Sequence variants of a minibinder against acylphosphatase

The starting design is a 65-residue minibinder with three helices, modelled against a surface of acylphosphatase made of helices, loops and strands.

Target sequence: MEEWLRSDDRHRDSGDGGETIHPRHIRIHARVFGRVQGVGFRYSAVRVAKRVQVTGWVRNERDGSVTVEAQGSDQAIGALERWLGEGPSWAHVDNIEIERIRPRKERDFVVR

Starting binder: MRGEANFSPEFRRNVEGLTEAEVAEALADFDRRADEQGLRSEADMERLFDEVMREHLERARARRQ

Co-folded model of the target and the binder:
């Protein structure tokens, strides 16, 4: 009972992922396929990631796809996944491949 | 547009002066310049994004004179 009171206040993590591994966070690796480069996808991803409170990175790939690694609460990752399936309004997402991977120490969401 | 919720307030103001085609051109230009400069952080991306959108708005306004 008391454990949730203490963690609730200290670990709301409202915009700061810190450099520690949060025990309840999960990490995903996503590949996004379609017309997803040159349409503001990476810029939008960085802003969405901050809003939903995930850390990680986004990168354009040579094959025209976009790769995202993201780490956060189940709820934050769920919100990000929903957004990745649509992207910004100028994008067209054909397919997305997602796998769960090992969490890591991470503080920000950046472009690579 | 749904994607507008994911963009800065400055973007929203700038879009009022651009057609859909002009927005697409600006976004493509932004992506190229971000890669050329190796930008990584949200702050750096936001600064470049605002700069690119402003440039394209000015260009569009000049075209309509």
């Amino acid at each position: 009972m008391e454990e949730w009171l203490r963690s609730d206040d200290r670990h709301r993590d409202s915009g700061d992922g810190g450099e520690t591994i949060h025990p309840r966070h999960i990490r995903i690796h996503a590949r996004v396929f379609g017309r997803v480069q040159g349409v503001g996808f990476r810029y939008s991803a960085v802003r969405v990631a901050k809003r939903v409170q995930v850390t990680g990175w986004v990168r354009n790939e040579r094959d025209g796809s976009v790769t995202v690694e993201a780490q956060g609460s189940d709820q934050a990752i769920g919100a990000l996944e929903r957004w990745l399936g649509e992207g910004p309004s100028w994008a067209h997402v054909d397919n997305i491949e997602i796998e769960r991977i090992r969490p890591r120490k991470e503080r920000d969401f950046v472009v690579r | 547009m749904r994607g507008e919720a994911n963009f800065s307030p400055e973007f929203r103001r700038n879009v009022e002066g651009l057609t859909e085609a002009e927005v697409a051109e600006a976004l493509a230009d932004f992506d190229r310049r971000a890669d050329e400069q190796g930008l990584r952080s949200e702050a750096d991306m936001e600064r470049l994004f605002d700069e690119v959108m402003r440039e394209h708005l000015e260009r569009a306004r000049a075209r309509r004179q």

The binder's Phe7, Phe11, Val23 and Leu27 gather around target Trp90, while its Phe7, Phe30, Met45 and Phe49 surround target Tyr43. Salt bridges join binder Asp31 and Asp35 to target Arg42, binder Glu42 to target Lys50, and binder Glu46 to target Arg47.

All structures and all effects of edits here are computed predictions, not measurements. Each variant edits the baseline, the best binder so far, and is compared with it.

1. After serine 8 to glutamate and phenylalanine 30 to arginine, how well is this binder predicted to bind? Result: Probably less well than before. Loop residue Ser8 only grazes the target, whereas Phe30 in helix 2 rests against target Tyr43. The variant cannot be placed reliably. Trading an aromatic contact for a charge may be costly, but the two edits cannot be separated.

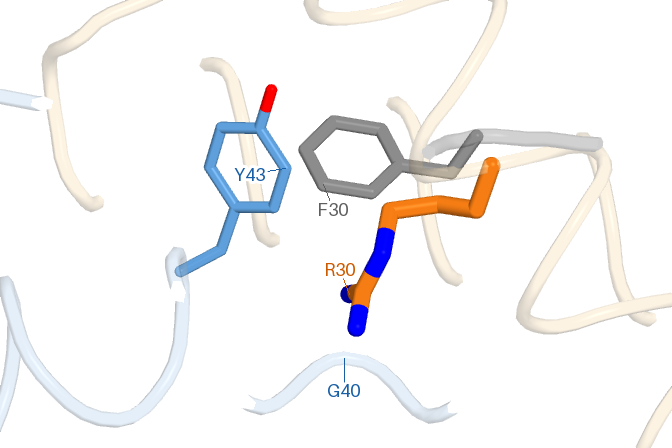
Phenylalanine 30 to arginine, with the old side chain gray, the new one orange, and target Gly40 and Tyr43 blue. Throughout, dashed lines are the polar contacts of just the one model drawn; the text counts only contacts that most of the models share.

2. Would glutamate 20 to valine with glutamate 46 to isoleucine be expected to mature affinity? Result: No, predicted affinity erodes. Glu20 in helix 2 has no lasting target contact, while Glu46 in helix 3 pairs with target Arg47. Isoleucine cannot form that salt bridge, a possible cause, though the edits come together and the new binding geometry is uncertain.

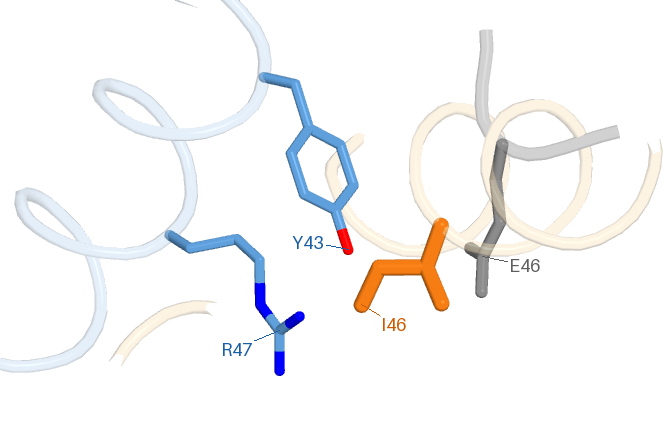
Glutamate 46 to isoleucine, beside target Tyr43 and Arg47.

3. Is phenylalanine 7 to tyrosine with aspartate 31 to glutamine deleterious to predicted binding? Result: Yes, severely. Loop residue Phe7 lies against target Tyr43, Pro88 and Trp90. Asp31 in helix 2 hydrogen-bonds to the backbone of target Gly38 and pairs with target Arg42. No dependable arrangement emerges for the variant, and either the added hydroxyl or the longer, uncharged glutamine could be responsible.

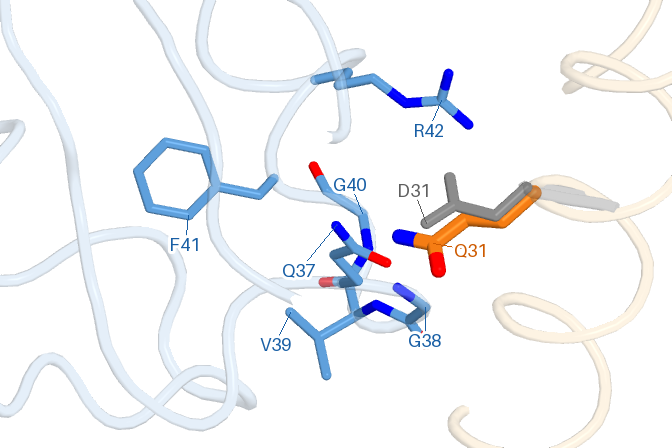
Aspartate 31 to glutamine, overlaid on the earlier pose, with target Gln37 through Arg42.

4. What does aspartate 35 to lysine do to the modelled strength of the complex? Result: It weakens it greatly. Asp35 in helix 2 forms a salt bridge with target Arg42. The variant's placement is unresolved, but reversing the charge presumably turns attraction into repulsion.

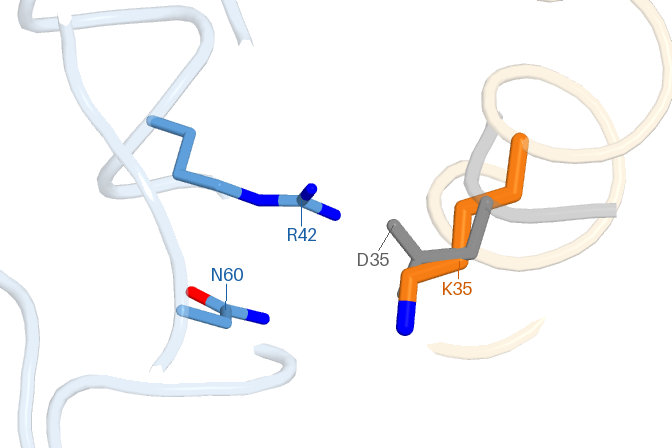
Aspartate 35 to lysine, near target Arg42 and Asn60.

5. After aspartate 31 to histidine, how well is this binder expected to bind? Result: Probably far less well, with no trustworthy pose. This single edit shows that position 31 is sensitive in itself. A bulkier, mostly neutral ring likely cannot replace a compact carboxylate that engages both the target's Gly38 backbone and its Arg42.

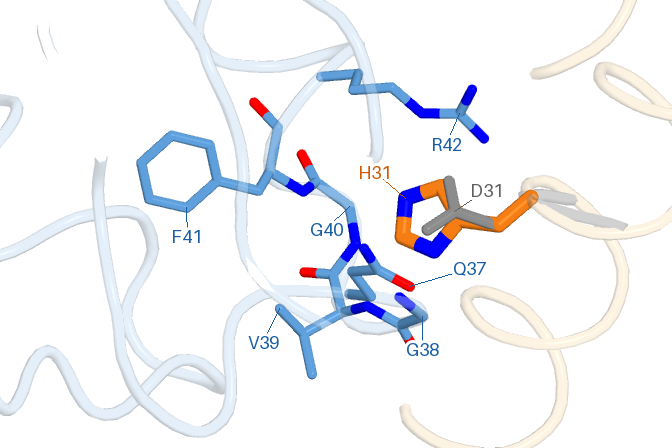
Aspartate 31 to histidine, overlaid on the earlier pose, with target Gln37 through Arg42.

6. Would alanine 24 to arginine with aspartate 35 to glutamate count as affinity-maturing? Result: Yes, predicted affinity improves. In helix 2, Ala24 has no regular partner, and its replacement sits near the like charge of target Arg35. Binder Glu35 keeps the bridge to target Arg42. Binder Asp31 trades its salt bridge for hydrogen bonds to the backbone of target Val39 and Gly40, and binder Glu46 trades its bridge for packing against target Tyr43. These mixed changes do not clearly explain the gain. Both edits enter the baseline.

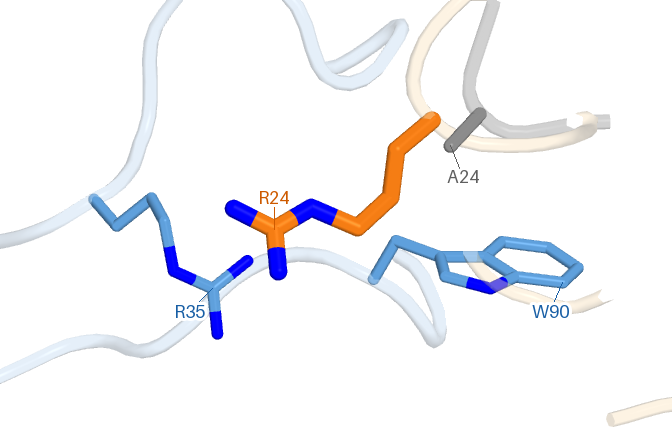
Alanine 24 to arginine, with target Arg35 and Trp90.

7. Is serine 8 to asparagine with glutamate 46 to leucine deleterious to predicted binding? Result: Yes, strongly. In the baseline, Ser8 brushes target Arg47 and Glu46 leans on target Tyr43. The variant has no reliable placement. A hydrophobic residue at binder position 46 may suit this basic neighbourhood poorly, but again a second edit clouds the cause.

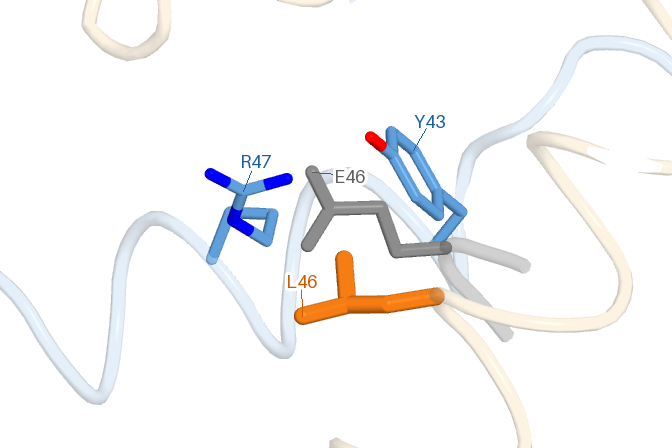
Glutamate 46 to leucine, beside target Tyr43 and Arg47.

8. What do aspartate 31 to alanine and glutamate 42 to arginine do to the complex's computed strength? Result: They weaken it sharply, leaving its geometry uncertain. Alanine lacks the carboxylate that Asp31 offers the target's Gly38 to Gly40 backbone. Glu42 in helix 3 bridges to target Arg47 and Lys50, which arginine would likely repel. Either edit might suffice.

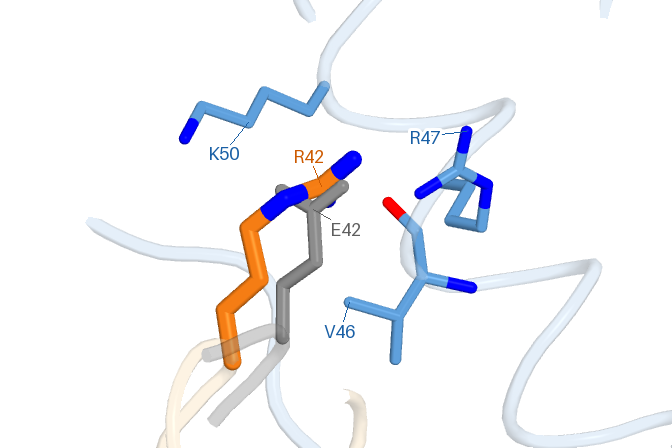
Glutamate 42 to arginine, overlaid on the earlier pose, with target Val46, Arg47 and Lys50.

9. After glutamate 35 to aspartate and glutamate 42 to alanine, how well is this binder predicted to bind? Result: Probably far better than before. The restored Asp35 still pairs with target Arg42. Binder Asp31 regains its bridge to that arginine and hydrogen-bonds to target Asn60, releasing target Val39 and Gly40, while binder Met45 moves from target Tyr43 to Arg42. Binder Ala42 gives up the glutamate's salt bridges and only skims target Val46 and Phe109. Shorter side chains may let the binder settle better, though neither edit is isolated. Both join the baseline, which retains Arg24.

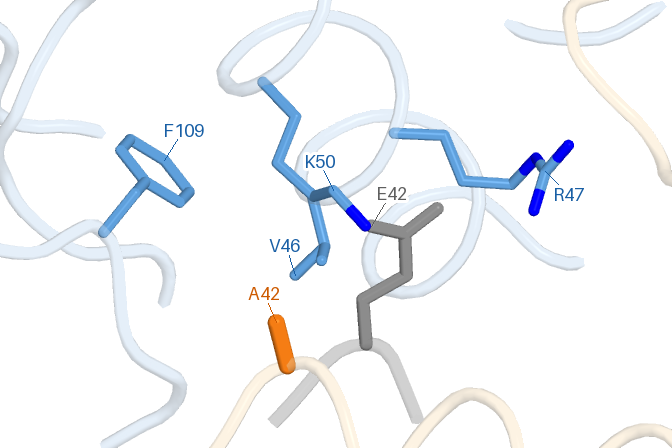
Glutamate 42 to alanine, with target Val46, Arg47, Lys50 and Phe109.

10. Would phenylalanine 7 to leucine with arginine 24 to tryptophan mature affinity? Result: No, computed affinity falls. Binder Trp24 removes a like-charge pairing and lies against target Arg35 and Trp90. However, where Phe7 contacts target Tyr43, Ser44, Pro88 and Trp90, leucine scarcely reaches Ser89 and Trp90. Binder Asp31 also loses target Asn60. The missing phenyl ring may outweigh whatever tryptophan adds.

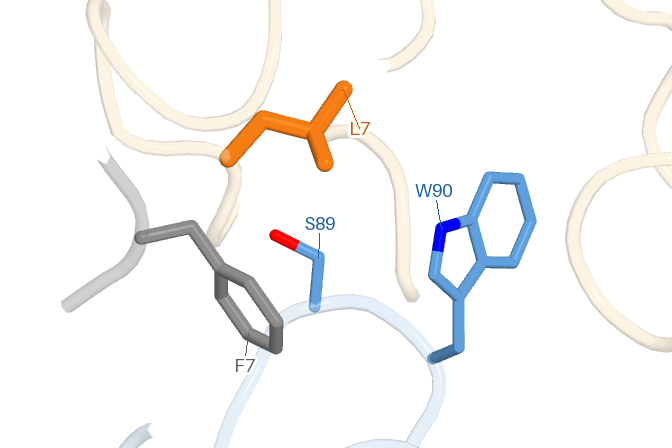
Phenylalanine 7 to leucine, with the old binder overlaid on the new pose, near target Ser89 and Trp90.

11. Is alanine 42 to glutamine deleterious to modelled binding? Result: Yes, it is. Glutamine rests against target Val46, which alanine hardly touches, so lost contact is not the explanation. This spot on helix 3 may simply prefer a small side chain.

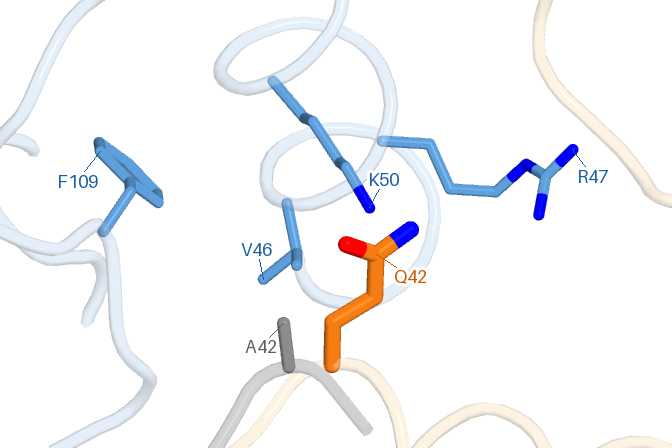
Alanine 42 to glutamine, with target Val46, Arg47, Lys50 and Phe109.

12. What do glutamate 4 to serine and serine 8 to tyrosine do to the complex's predicted strength? Result: They weaken it. Both original loop residues touch the target lightly. Afterwards Ser4 grazes target Glu86 instead of Ser89, Tyr8 finds no consistent partner, and the binder shifts. Its Phe7 leaves target Tyr43 for Arg51, and its Asn6 loses target Arg47 and Val48. New contacts, including a bridge from binder Glu10 to target Arg47, apparently fail to compensate.

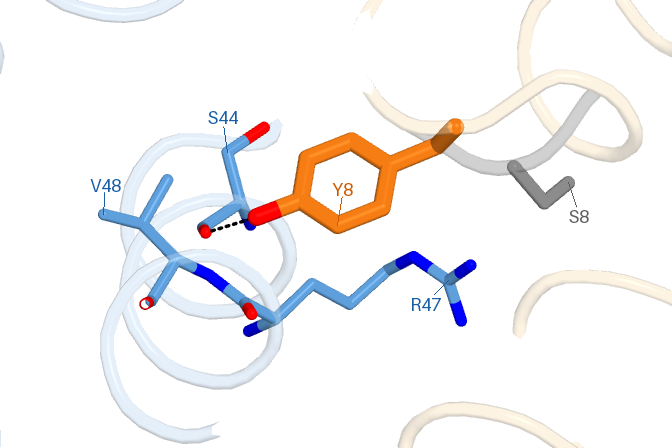
Serine 8 to tyrosine, with the old binder overlaid on the new pose, near target Ser44, Arg47 and Val48.

13. After leucine 39 to valine and alanine 42 to leucine, how well is this binder expected to bind? Result: Probably less well than before. Either residue at loop position 39 just brushes target Val111. Leu42 presses against target Val46, Arg47 and Lys50, while binder Asn6 loses target Val48 and moves its backbone hydrogen bond from target Arg47 to Ser44. Added bulk may disturb the fit elsewhere.

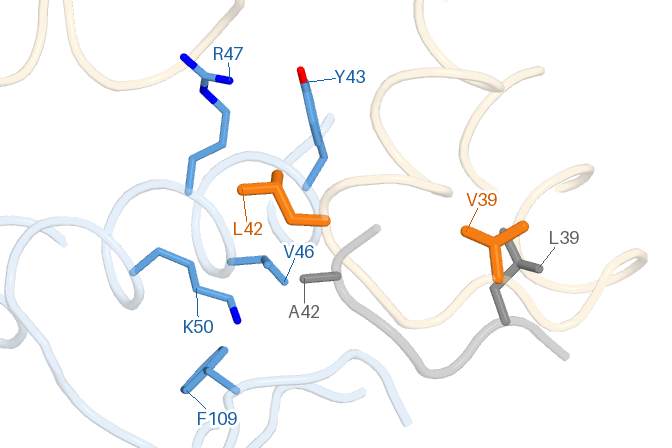
Alanine 42 to leucine and leucine 39 to valine, with target Tyr43, Val46, Arg47, Lys50 and Phe109.

14. Would alanine 42 to leucine alone be considered affinity-maturing? Result: No, it erodes predicted affinity by itself. Leucine contacts target Tyr43, Val46, Arg47 and Lys50, but binder Asp31 loses its salt bridge and backbone hydrogen bond to target Arg42. As with glutamine, more local contact accompanies a poorer outcome, suggesting that a small residue lets the whole interface seat better.

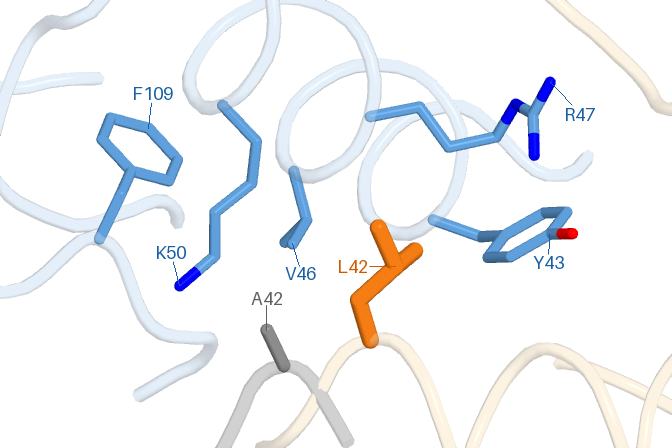
Alanine 42 to leucine, with target Tyr43, Val46, Arg47, Lys50 and Phe109.

15. Is glutamate 4 to aspartate deleterious to predicted binding? Result: No, it is advantageous. Glu4 scarcely meets target Ser89, whereas Asp4 hydrogen-bonds to both its backbone and its side chain and rests against target Trp90. The charge is unchanged, so the shorter reach probably positions the carboxylate better for this target loop. Asp4 enters the baseline.

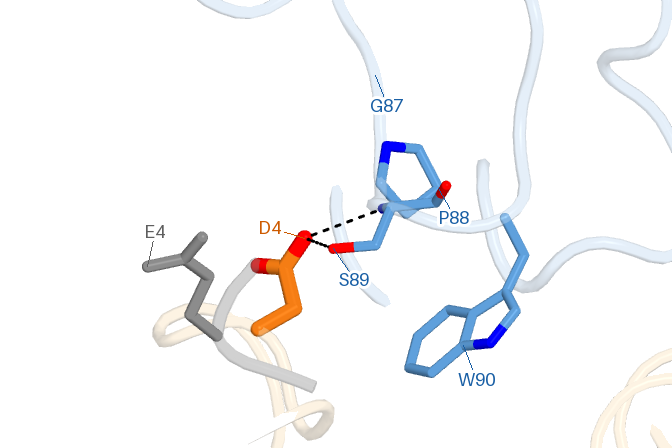
Glutamate 4 to aspartate, beside target Gly87, Pro88, Ser89 and Trp90.

16. What does valine 23 to tryptophan do to the modelled strength of the complex? Result: It weakens it greatly. This helix 2 position still contacts target Trp90, and binder Glu20 joins it, but binder Phe7 and Phe11 both lose that ring. Phe7 also leaves target Ser44. The large indole seems to crowd out neighbours that valine accommodates.

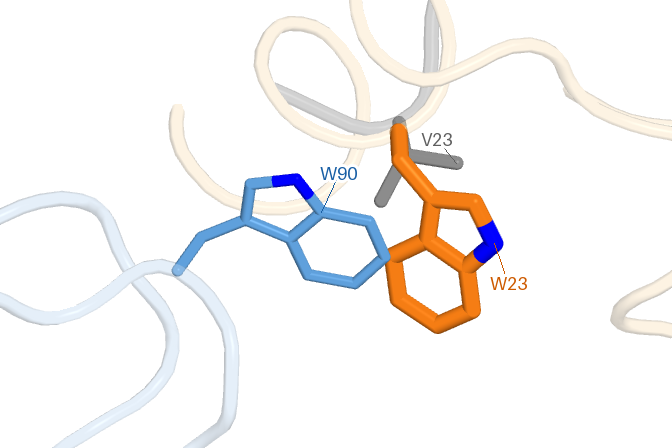
Valine 23 to tryptophan, beside target Trp90.

17. After aspartate 4 to phenylalanine, how well is this binder predicted to bind? Result: Probably far less well. Phenylalanine lies against target Ser89 and Trp90 but cannot make aspartate's side-chain hydrogen bonds, and binder Phe7 and Phe11 again lose Trp90. A new backbone hydrogen bond from binder Gly3 to target Ser89 appears to be a poor substitute.

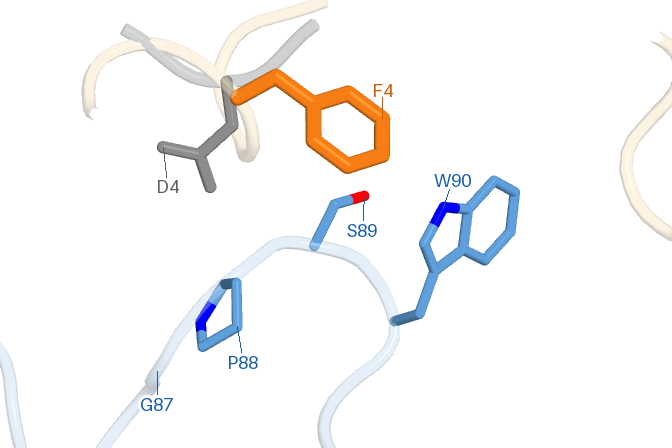
Aspartate 4 to phenylalanine, beside target Gly87, Pro88, Ser89 and Trp90.

18. Would phenylalanine 11 to alanine with glutamate 20 to tyrosine count as affinity-maturing? Result: Yes, predicted affinity rises. Position 11 in helix 1 gives up target Trp90 and only grazes target Tyr43, while Tyr20 in helix 2 settles against Trp90, which glutamate hardly reaches. Binder Asp4, Ala42 and Glu46 gain packing with target Pro88, Val46 and Arg47 respectively, though binder Phe7 loses target Ser44 and Pro88. One aromatic ring may be taking over from another, but neither edit can be credited alone. Both enter the baseline.

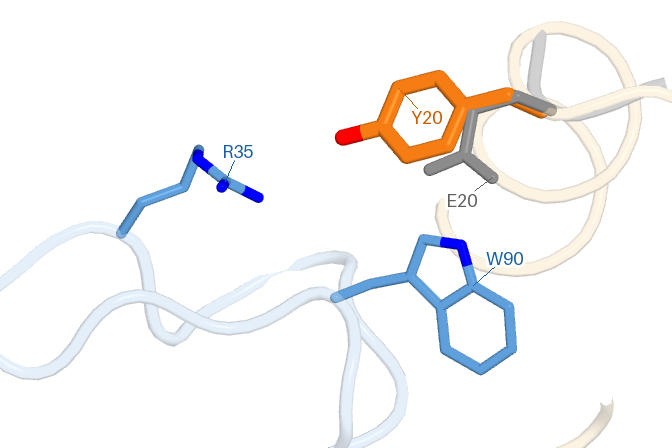
Glutamate 20 to tyrosine, with target Arg35 and Trp90.

Variant 18 is the best overall, with a confidently modelled interface and predicted binding far better than the start's. It differs from the start by Asp4, Ala11, Tyr20, Arg24 and Ala42.

Final binder: MRGDANFSPEARRNVEGLTYAEVREALADFDRRADEQGLRSAADMERLFDEVMREHLERARARRQ

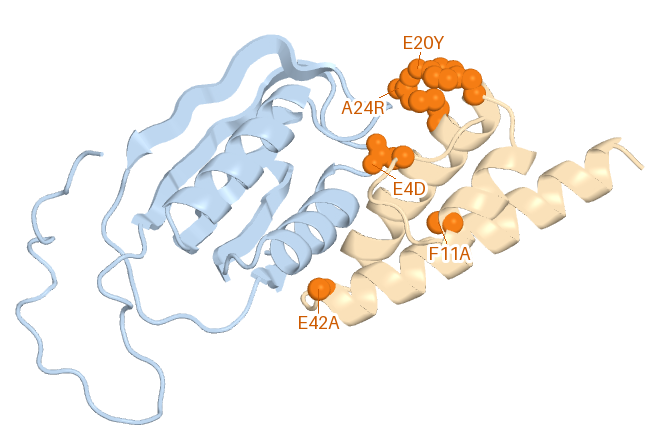
The final complex, with the target pale blue, the binder pale orange, and side chains that differ from the start as orange spheres.

Against this target, the predictions favor acidic residues at binder positions 31 and 35, facing target Arg42 and the adjoining Gly38 loop, and a short aspartate at position 4 to hydrogen-bond with target Ser89. They favor a fitted hydrophobic cluster around target Trp90, including binder Phe7, Tyr20, Val23 and Leu27, and aromatic company for target Tyr43 from binder Phe7, Phe30 and Phe49. On helix 3, they favor alanine at position 42 and glutamate at 46, near target Arg47 and Lys50. Support for binder positions 7, 20, 30 and 46 comes from paired edits, and for 27 and 49 from modelled contacts alone.

The predictions disfavor replacing binder Asp31, reversing the charge at position 35, enlarging position 42, and putting bulky rings at 4 or 23. Extra packing at one position is best avoided when it displaces the contacts around target Arg42 or Trp90.